The target is Hda from Sutterellaceae, a regulatory inactivator of the replication initiator DnaA.

Target sequence: MRFEQLPLDIVMEPAATLDNFIVGANGGALTCLRQMQEKGEPQLIYLWGESGVGKTHLAVAMGLKENDVPAFSADRLRYAVDDVDTLTEEGLDRLFALINEVRVHPGATLVMTGKKSPAEKFVRPDICTRLTWGAVFHIKPLEGDMWKAIAAQAKERGIEVTAEAENWMKNYLPRDIKTLSQLLNEMDRELLAKKKATVTIPALKAWLTKHGENL

The starting design is a 73-residue minibinder: DLIERIDKVLAKYDNVYMARKPDFPDNIAFYVRDPKYPDDPDGYYENSYFSESFLSRKTDKELEQLIKGIASN

Modelled complex:
Amino acid sequence: MRFEQLPLDIVMEPAATLDNFIVGANGGALTCLRQMQEKGEPQLIYLWGESGVGKTHLAVAMGLKENDVPAFSADRLRYAVDDVDTLTEEGLDRLFALINEVRVHPGATLVMTGKKSPAEKFVRPDICTRLTWGAVFHIKPLEGDMWKAIAAQAKERGIEVTAEAENWMKNYLPRDIKTLSQLLNEMDRELLAKKKATVTIPALKAWLTKHGENL
Amino acid sequence: DLIERIDKVLAKYDNVYMARKPDFPDNIAFYVRDPKYPDDPDGYYENSYFSESFLSRKTDKELEQLIKGIASN
């Protein structure tokens, strides 16, 4: 029987939250996003950086629902727009309107993501200026002490990672925040279902067989 | 006043400095030492920048929490 045929191989992706983002070098962004979530301030945050650094995770955590730029509605306070650098001119017109509406409505918030800093002037000037009206963060990939960051978040969830499992992860898994965040979430669910608290090498191998194409 | 408040918090850290954003002069930028370049005097990256009005509305405690997060690696 292959690992893909295990009873738990149908995986519901957990909702992206601020609590399940692996912080790394992005502690300032997390602090600011939590304040936005709790207090409605700042009303505007722009997150930029390379693909795969977790921008979409953060946007989903902050209210991203669809791929489109939504219209402002009085019964909705939380907005997010992913990948503003890919918007059409009509999409940029809708974004312009959304930014202006959010700004004049106390408690409404908008998180935007893209690949480039507004200073690079990567879109038309009226949008680039508005991206700077709140907070702008460069989201960095998880580097350096990546395994310490993952171990700390596992510990917060009540999950033990043995030294053998840690070493195996270091040697056989890609150093990619999206991949490792997904692993941690799936291990959390599997250990809960089996009433276990320890990540083992067999569990890691099963996960890798299911998701790992590049080993 | 705001600059003095921020400077007091930044004095606690040796890996962060602030400067005005030349392209957006109403913004204050924070530069953080990239841990990949610990000894390079030019080894800072632009971590973030904020409108001055946003920072002015922060309490001293809120500024401390924000800058602590920015300074974390």

The site centers on the target strand from Ala135 to His138, which pairs with the binder's third strand. Around it lie helical residues, including Gly28, Gln35, Pro118 and Thr132, and loop residues such as Glu41 and Lys140. All structures and binding effects here are computed predictions, with none measured. Each trial mutates the best design so far, called the template, and is compared with it.

Would Y49F/F50V be a gain or a loss for binding? A predicted gain, and both mutations enter the template. On the binder's third strand, Phe49 keeps the tyrosine's packing on target Pro118, Thr132 and Val136 and its backbone pairing with Val136, so the hydroxyl seems dispensable. Val50 retains target Ala135 but gives up Phe137, while binder Phe54 gains target Cys32. Valine suits strands and may let the neighbors settle closer, but neither mutation can be credited alone.

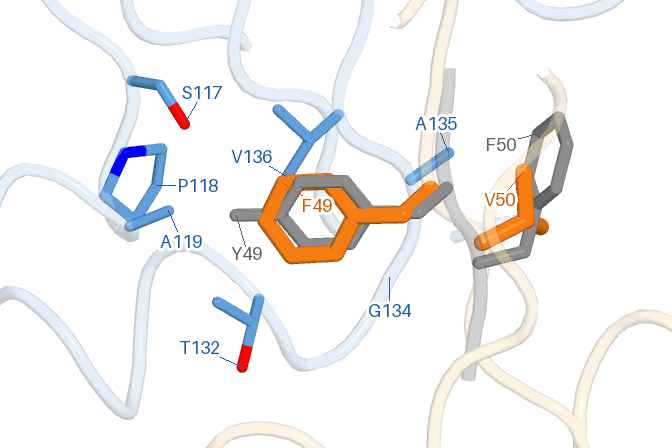
Y49F/F50V near target Pro118, Thr132, Ala135 and Val136, with old side chains gray, new ones orange and target residues blue. Each close-up shows one of several predicted models, with close polar atoms joined by dashes; the discussion ignores those that don't recur across predictions.

Is N47F/S51T beneficial, detrimental or neutral? Strongly detrimental in the prediction, so the template stays. Binder Asn47 and Ser51 hold the ends of the strand pairing through backbone hydrogen bonds to target His138 and Gly134. The mutant cannot be placed reliably on the target. Extra bulk at either end may upset the pairing.

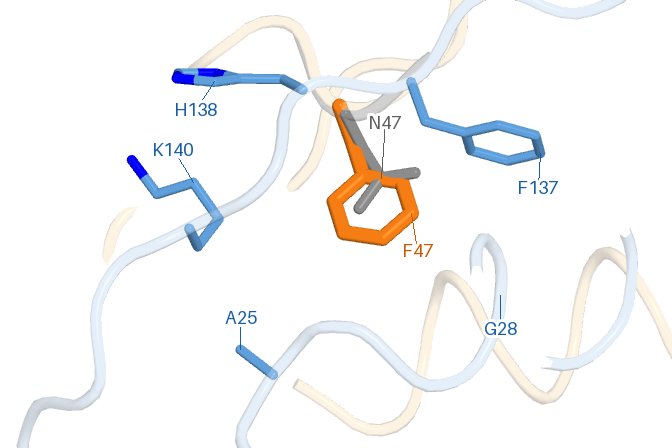
N47F near target Phe137, His138 and Lys140.

A quick check on R57H/Q65H: gain, loss or wash? A predicted wash, and neither is kept. The binder's second helix loses the salt bridge from Arg57 to target Glu41, while His65 in the third helix rests against target Thr31, which glutamine only grazes. The effects may be small, or may cancel.

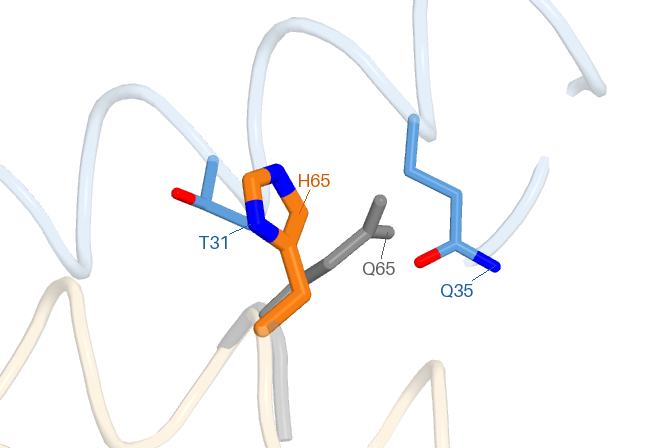
Q65H beside target Thr31 and Gln35.

Would Y13K/S72A help or hurt binding? Neither, as modelled, so the template stands. Binder loop position 13 makes no lasting target contact with either side chain. Ser72 skims target Gly24, Ala25 and Gly27, and alanine skims only Ala25, so there seems little to lose.

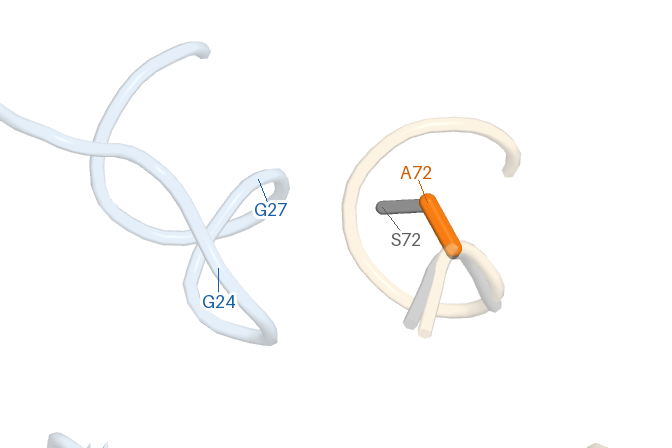
S72A near target Gly24 and Gly27.

Which describes Q65Y/N73Y: beneficial, detrimental or neutral? Neutral in the prediction, and both are set aside. Binder Tyr65 only brushes target Thr31. Terminal Tyr73 turns a faint contact with target Ala25 into a backbone hydrogen bond, which needs no aromatic ring. Neither ring appears to find a pocket.

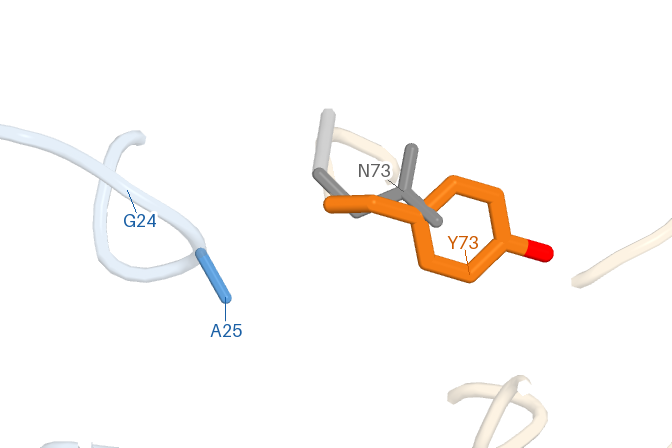
N73Y beside target Gly24 and Ala25.

Is F24V a gain, a loss or a wash? A computed wash, leaving the template unchanged. Phe24, in a binder loop, covers target Pro118, Ala119 and Thr132, whereas valine reaches only Thr132. Binder Asn27 also loses its hydrogen bond to the Thr132 backbone. This patch seems to contribute less than its extent suggests.

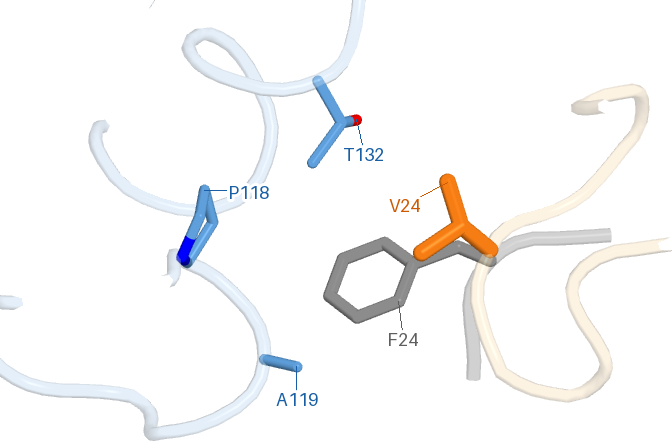
F24V near target Pro118, Ala119 and Thr132.

Would binding gain or lose from S51D/I70K? A large predicted loss, and both are dropped. Binder Asp51 keeps serine's backbone bond and packing with target Gly134. In the third helix, Lys70 lightly touches target Gly28 and Phe137, much as isoleucine does, and binder Leu66 shifts from target Gly28 to Cys32. These modest changes hardly explain the loss, though placing charges against uncharged surfaces may be costly.

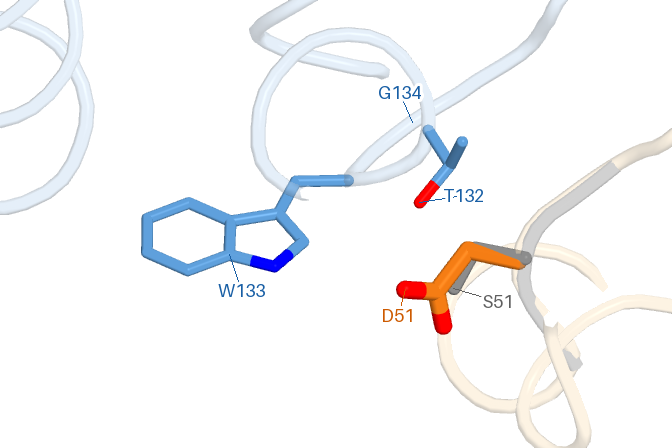
S51D beside target Thr132, Trp133 and Gly134.

Should L66H be called beneficial, detrimental or neutral? Neutral, as computed, so leucine stays. This position in the binder's third helix trades packing on target Gly28 for Cys32, and binder Phe54 picks up target Gln35. The helix apparently accommodates a more polar ring here.

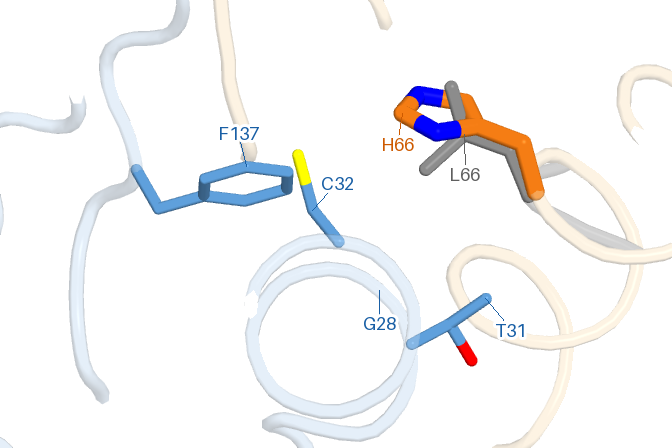
L66H among target Gly28, Thr31, Cys32 and Phe137.

What about I70Y: gain, loss or wash? A large predicted loss, so isoleucine stays. Binder Ile70 only grazes target Gly27, Gly28 and Phe137, while tyrosine presses on the latter two. More contact need not mean a better fit: the larger, hydroxyl-bearing ring may crowd the helix against the target. The result also suggests that Lys70 contributes to the earlier loss.

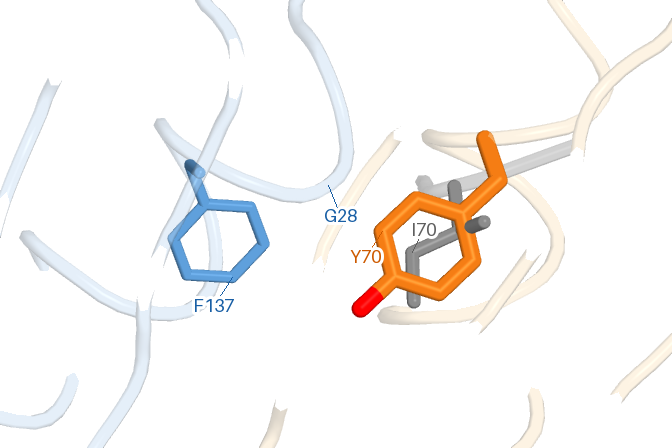
I70Y beside target Gly28 and Phe137.

Would E46S/N47Y be a gain or a loss? A large loss in the prediction, and neither is kept. Binder Glu46 and Asn47 both make backbone hydrogen bonds with target His138, and both bonds vanish. Ser46 instead touches target Lys140, and Tyr47 reaches target Trp48. An aromatic at 47 again accompanies a steep decline, although removing an acid near Lys140 could also matter.

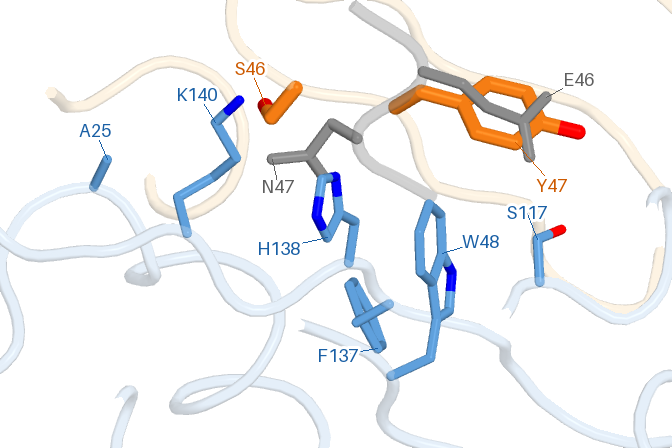
E46S/N47Y near target Trp48, His138 and Lys140.

Is F24A beneficial, detrimental or neutral? Predicted to be neutral, and the template stands. Alanine gives up all of the binder ring's packing on target Pro118, Ala119 and Thr132, while binder Glu62 gains contacts with target Gln35 and Lys39. Together with valine, this suggests that the ring at 24 is optional.

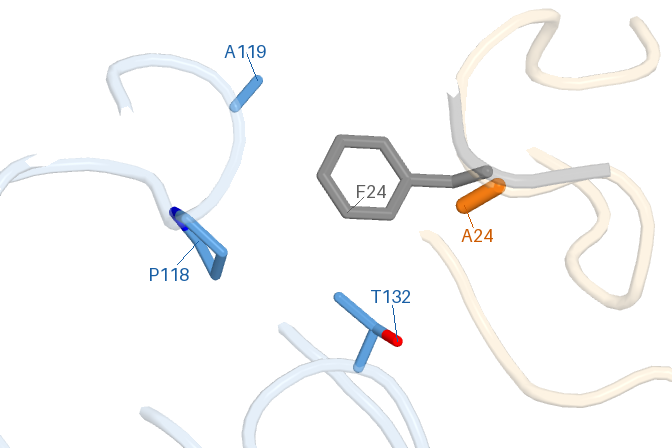
F24A near target Pro118, Ala119 and Thr132.

Does Y45D/S48L come out as a gain, a loss or a wash? A predicted loss, so both are discarded. On the binder's third strand, Tyr45 lies against target His138 and Lys140, but aspartate scarcely reaches Lys140 despite its complementary charge. Leu48 contacts target Phe137 as serine does. Binder Phe24 and Asn27 also lose contacts at target Thr132. Losing the tyrosine's broad face is a plausible cause, though leucine's bulk may contribute.

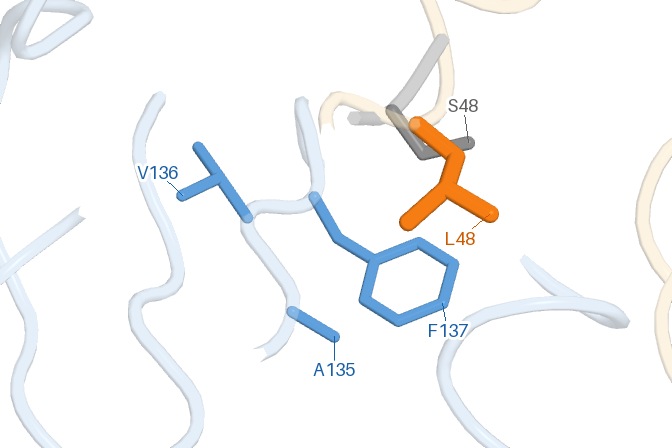
S48L beside target Ala135, Val136 and Phe137.

Would D34L/K36Y strengthen or weaken binding? Neither, by prediction, and the template is unchanged. This binder loop loses its salt bridges from Asp34 to target Lys140 and from Lys36 to target Glu143. Leu34 settles on target Ala25, Tyr36 finds no stable partner, and binder Tyr37 meets Lys140. The new packing may compensate, or the bridges may be worth little.

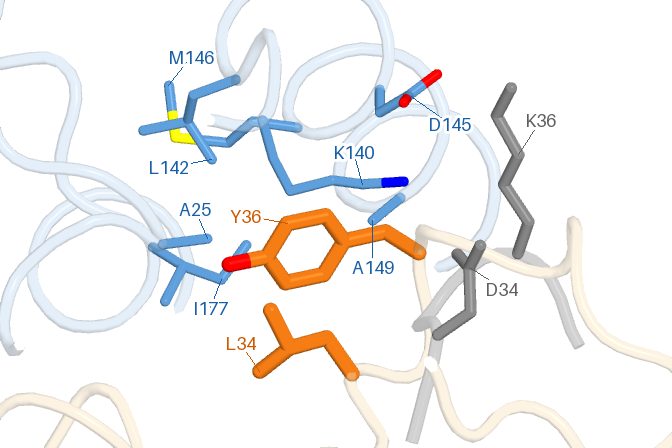
D34L/K36Y near target Ala25, Lys140 and Leu142.

How does F24M/Y45K rate: beneficial, detrimental or neutral? Strongly detrimental as modelled, so neither is adopted. Binder Met24 still reaches target Ala119 and Thr132, but Lys45 loses the tyrosine's hold on target His138 and Lys140. Since position 24 tolerates even alanine, Y45K is the likelier cause, removing a flat packing surface and bringing a positive charge near Lys140.

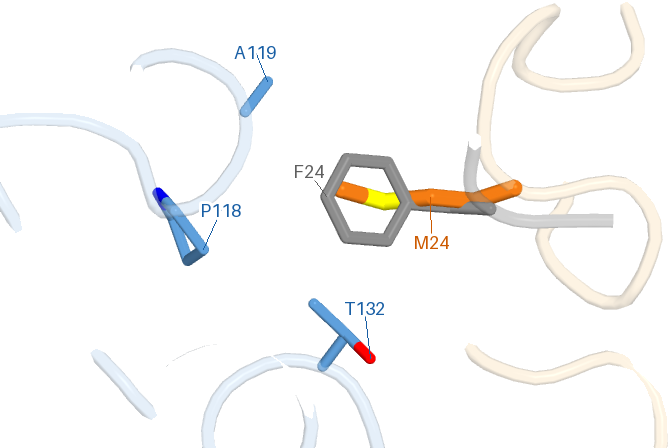
F24M near target Pro118, Ala119 and Thr132.

Is N47D a gain, a loss or a wash? A predicted gain, and it joins the template. Binder Asp47 keeps the backbone pairing with target His138 and adds a salt bridge to target Lys140. Aspartate is nearly the same shape as asparagine, so it probably supplies the charge without disturbing the strand. The bridge from binder Asp23 to target Lys121, which appears with Y49F/F50V, is lost and seems inessential.

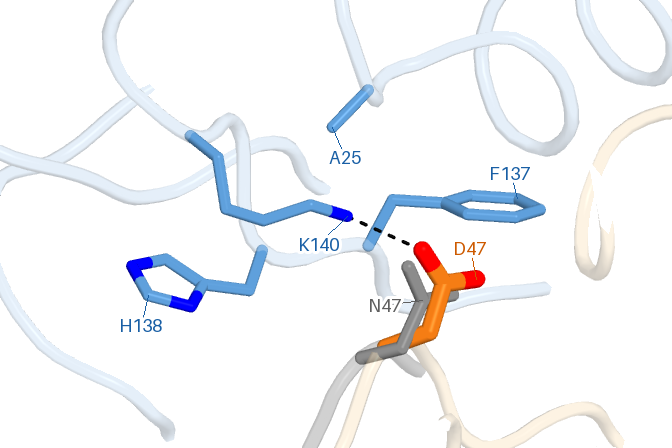
N47D beside target Phe137, His138 and Lys140.

The best design overall carries N47D/Y49F/F50V. It is predicted to bind far better than the start, with a confidently modelled interface.

Final sequence: DLIERIDKVLAKYDNVYMARKPDFPDNIAFYVRDPKYPDDPDGYYEDSFVSESFLSRKTDKELEQLIKGIASN

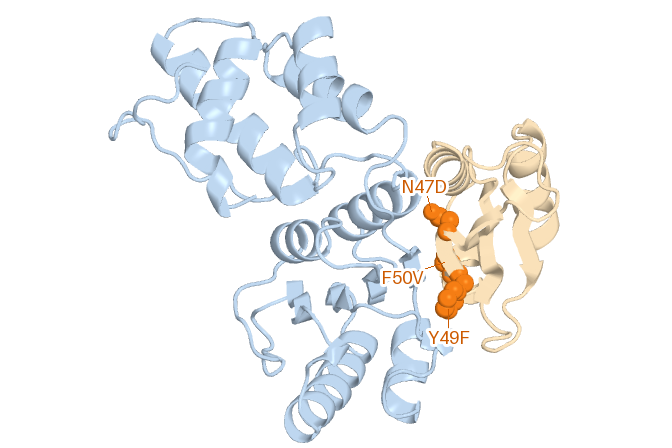
The final complex, with the target pale blue, the binder pale orange and side chains that differ from the start as orange spheres.

For this target, the predictions favor an intact strand pairing, with binder positions 47, 49 and 51 bonded to the backbone of target His138, Val136 and Gly134. Along that binder strand, they favor tyrosine at 45 and a compact acid at 47, both facing target Lys140. Phe49 over target Pro118 and Thr132 and Val50 against Ala135 are favored as a pair. Serine remains the best-supported choice at binder positions 48 and 51, as does isoleucine at 70, beside target Gly28 and Phe137.

The predictions argue against tyrosine at binder position 70. Less directly, because the mutations come in pairs, they also disfavor aromatics at 47, charges at 45 or 70, and larger residues at 51. Binder positions 24, 65 and 66 and the peripheral salt bridges appear more forgiving, so preserving the fit along the strand should come before adding contacts at the edges.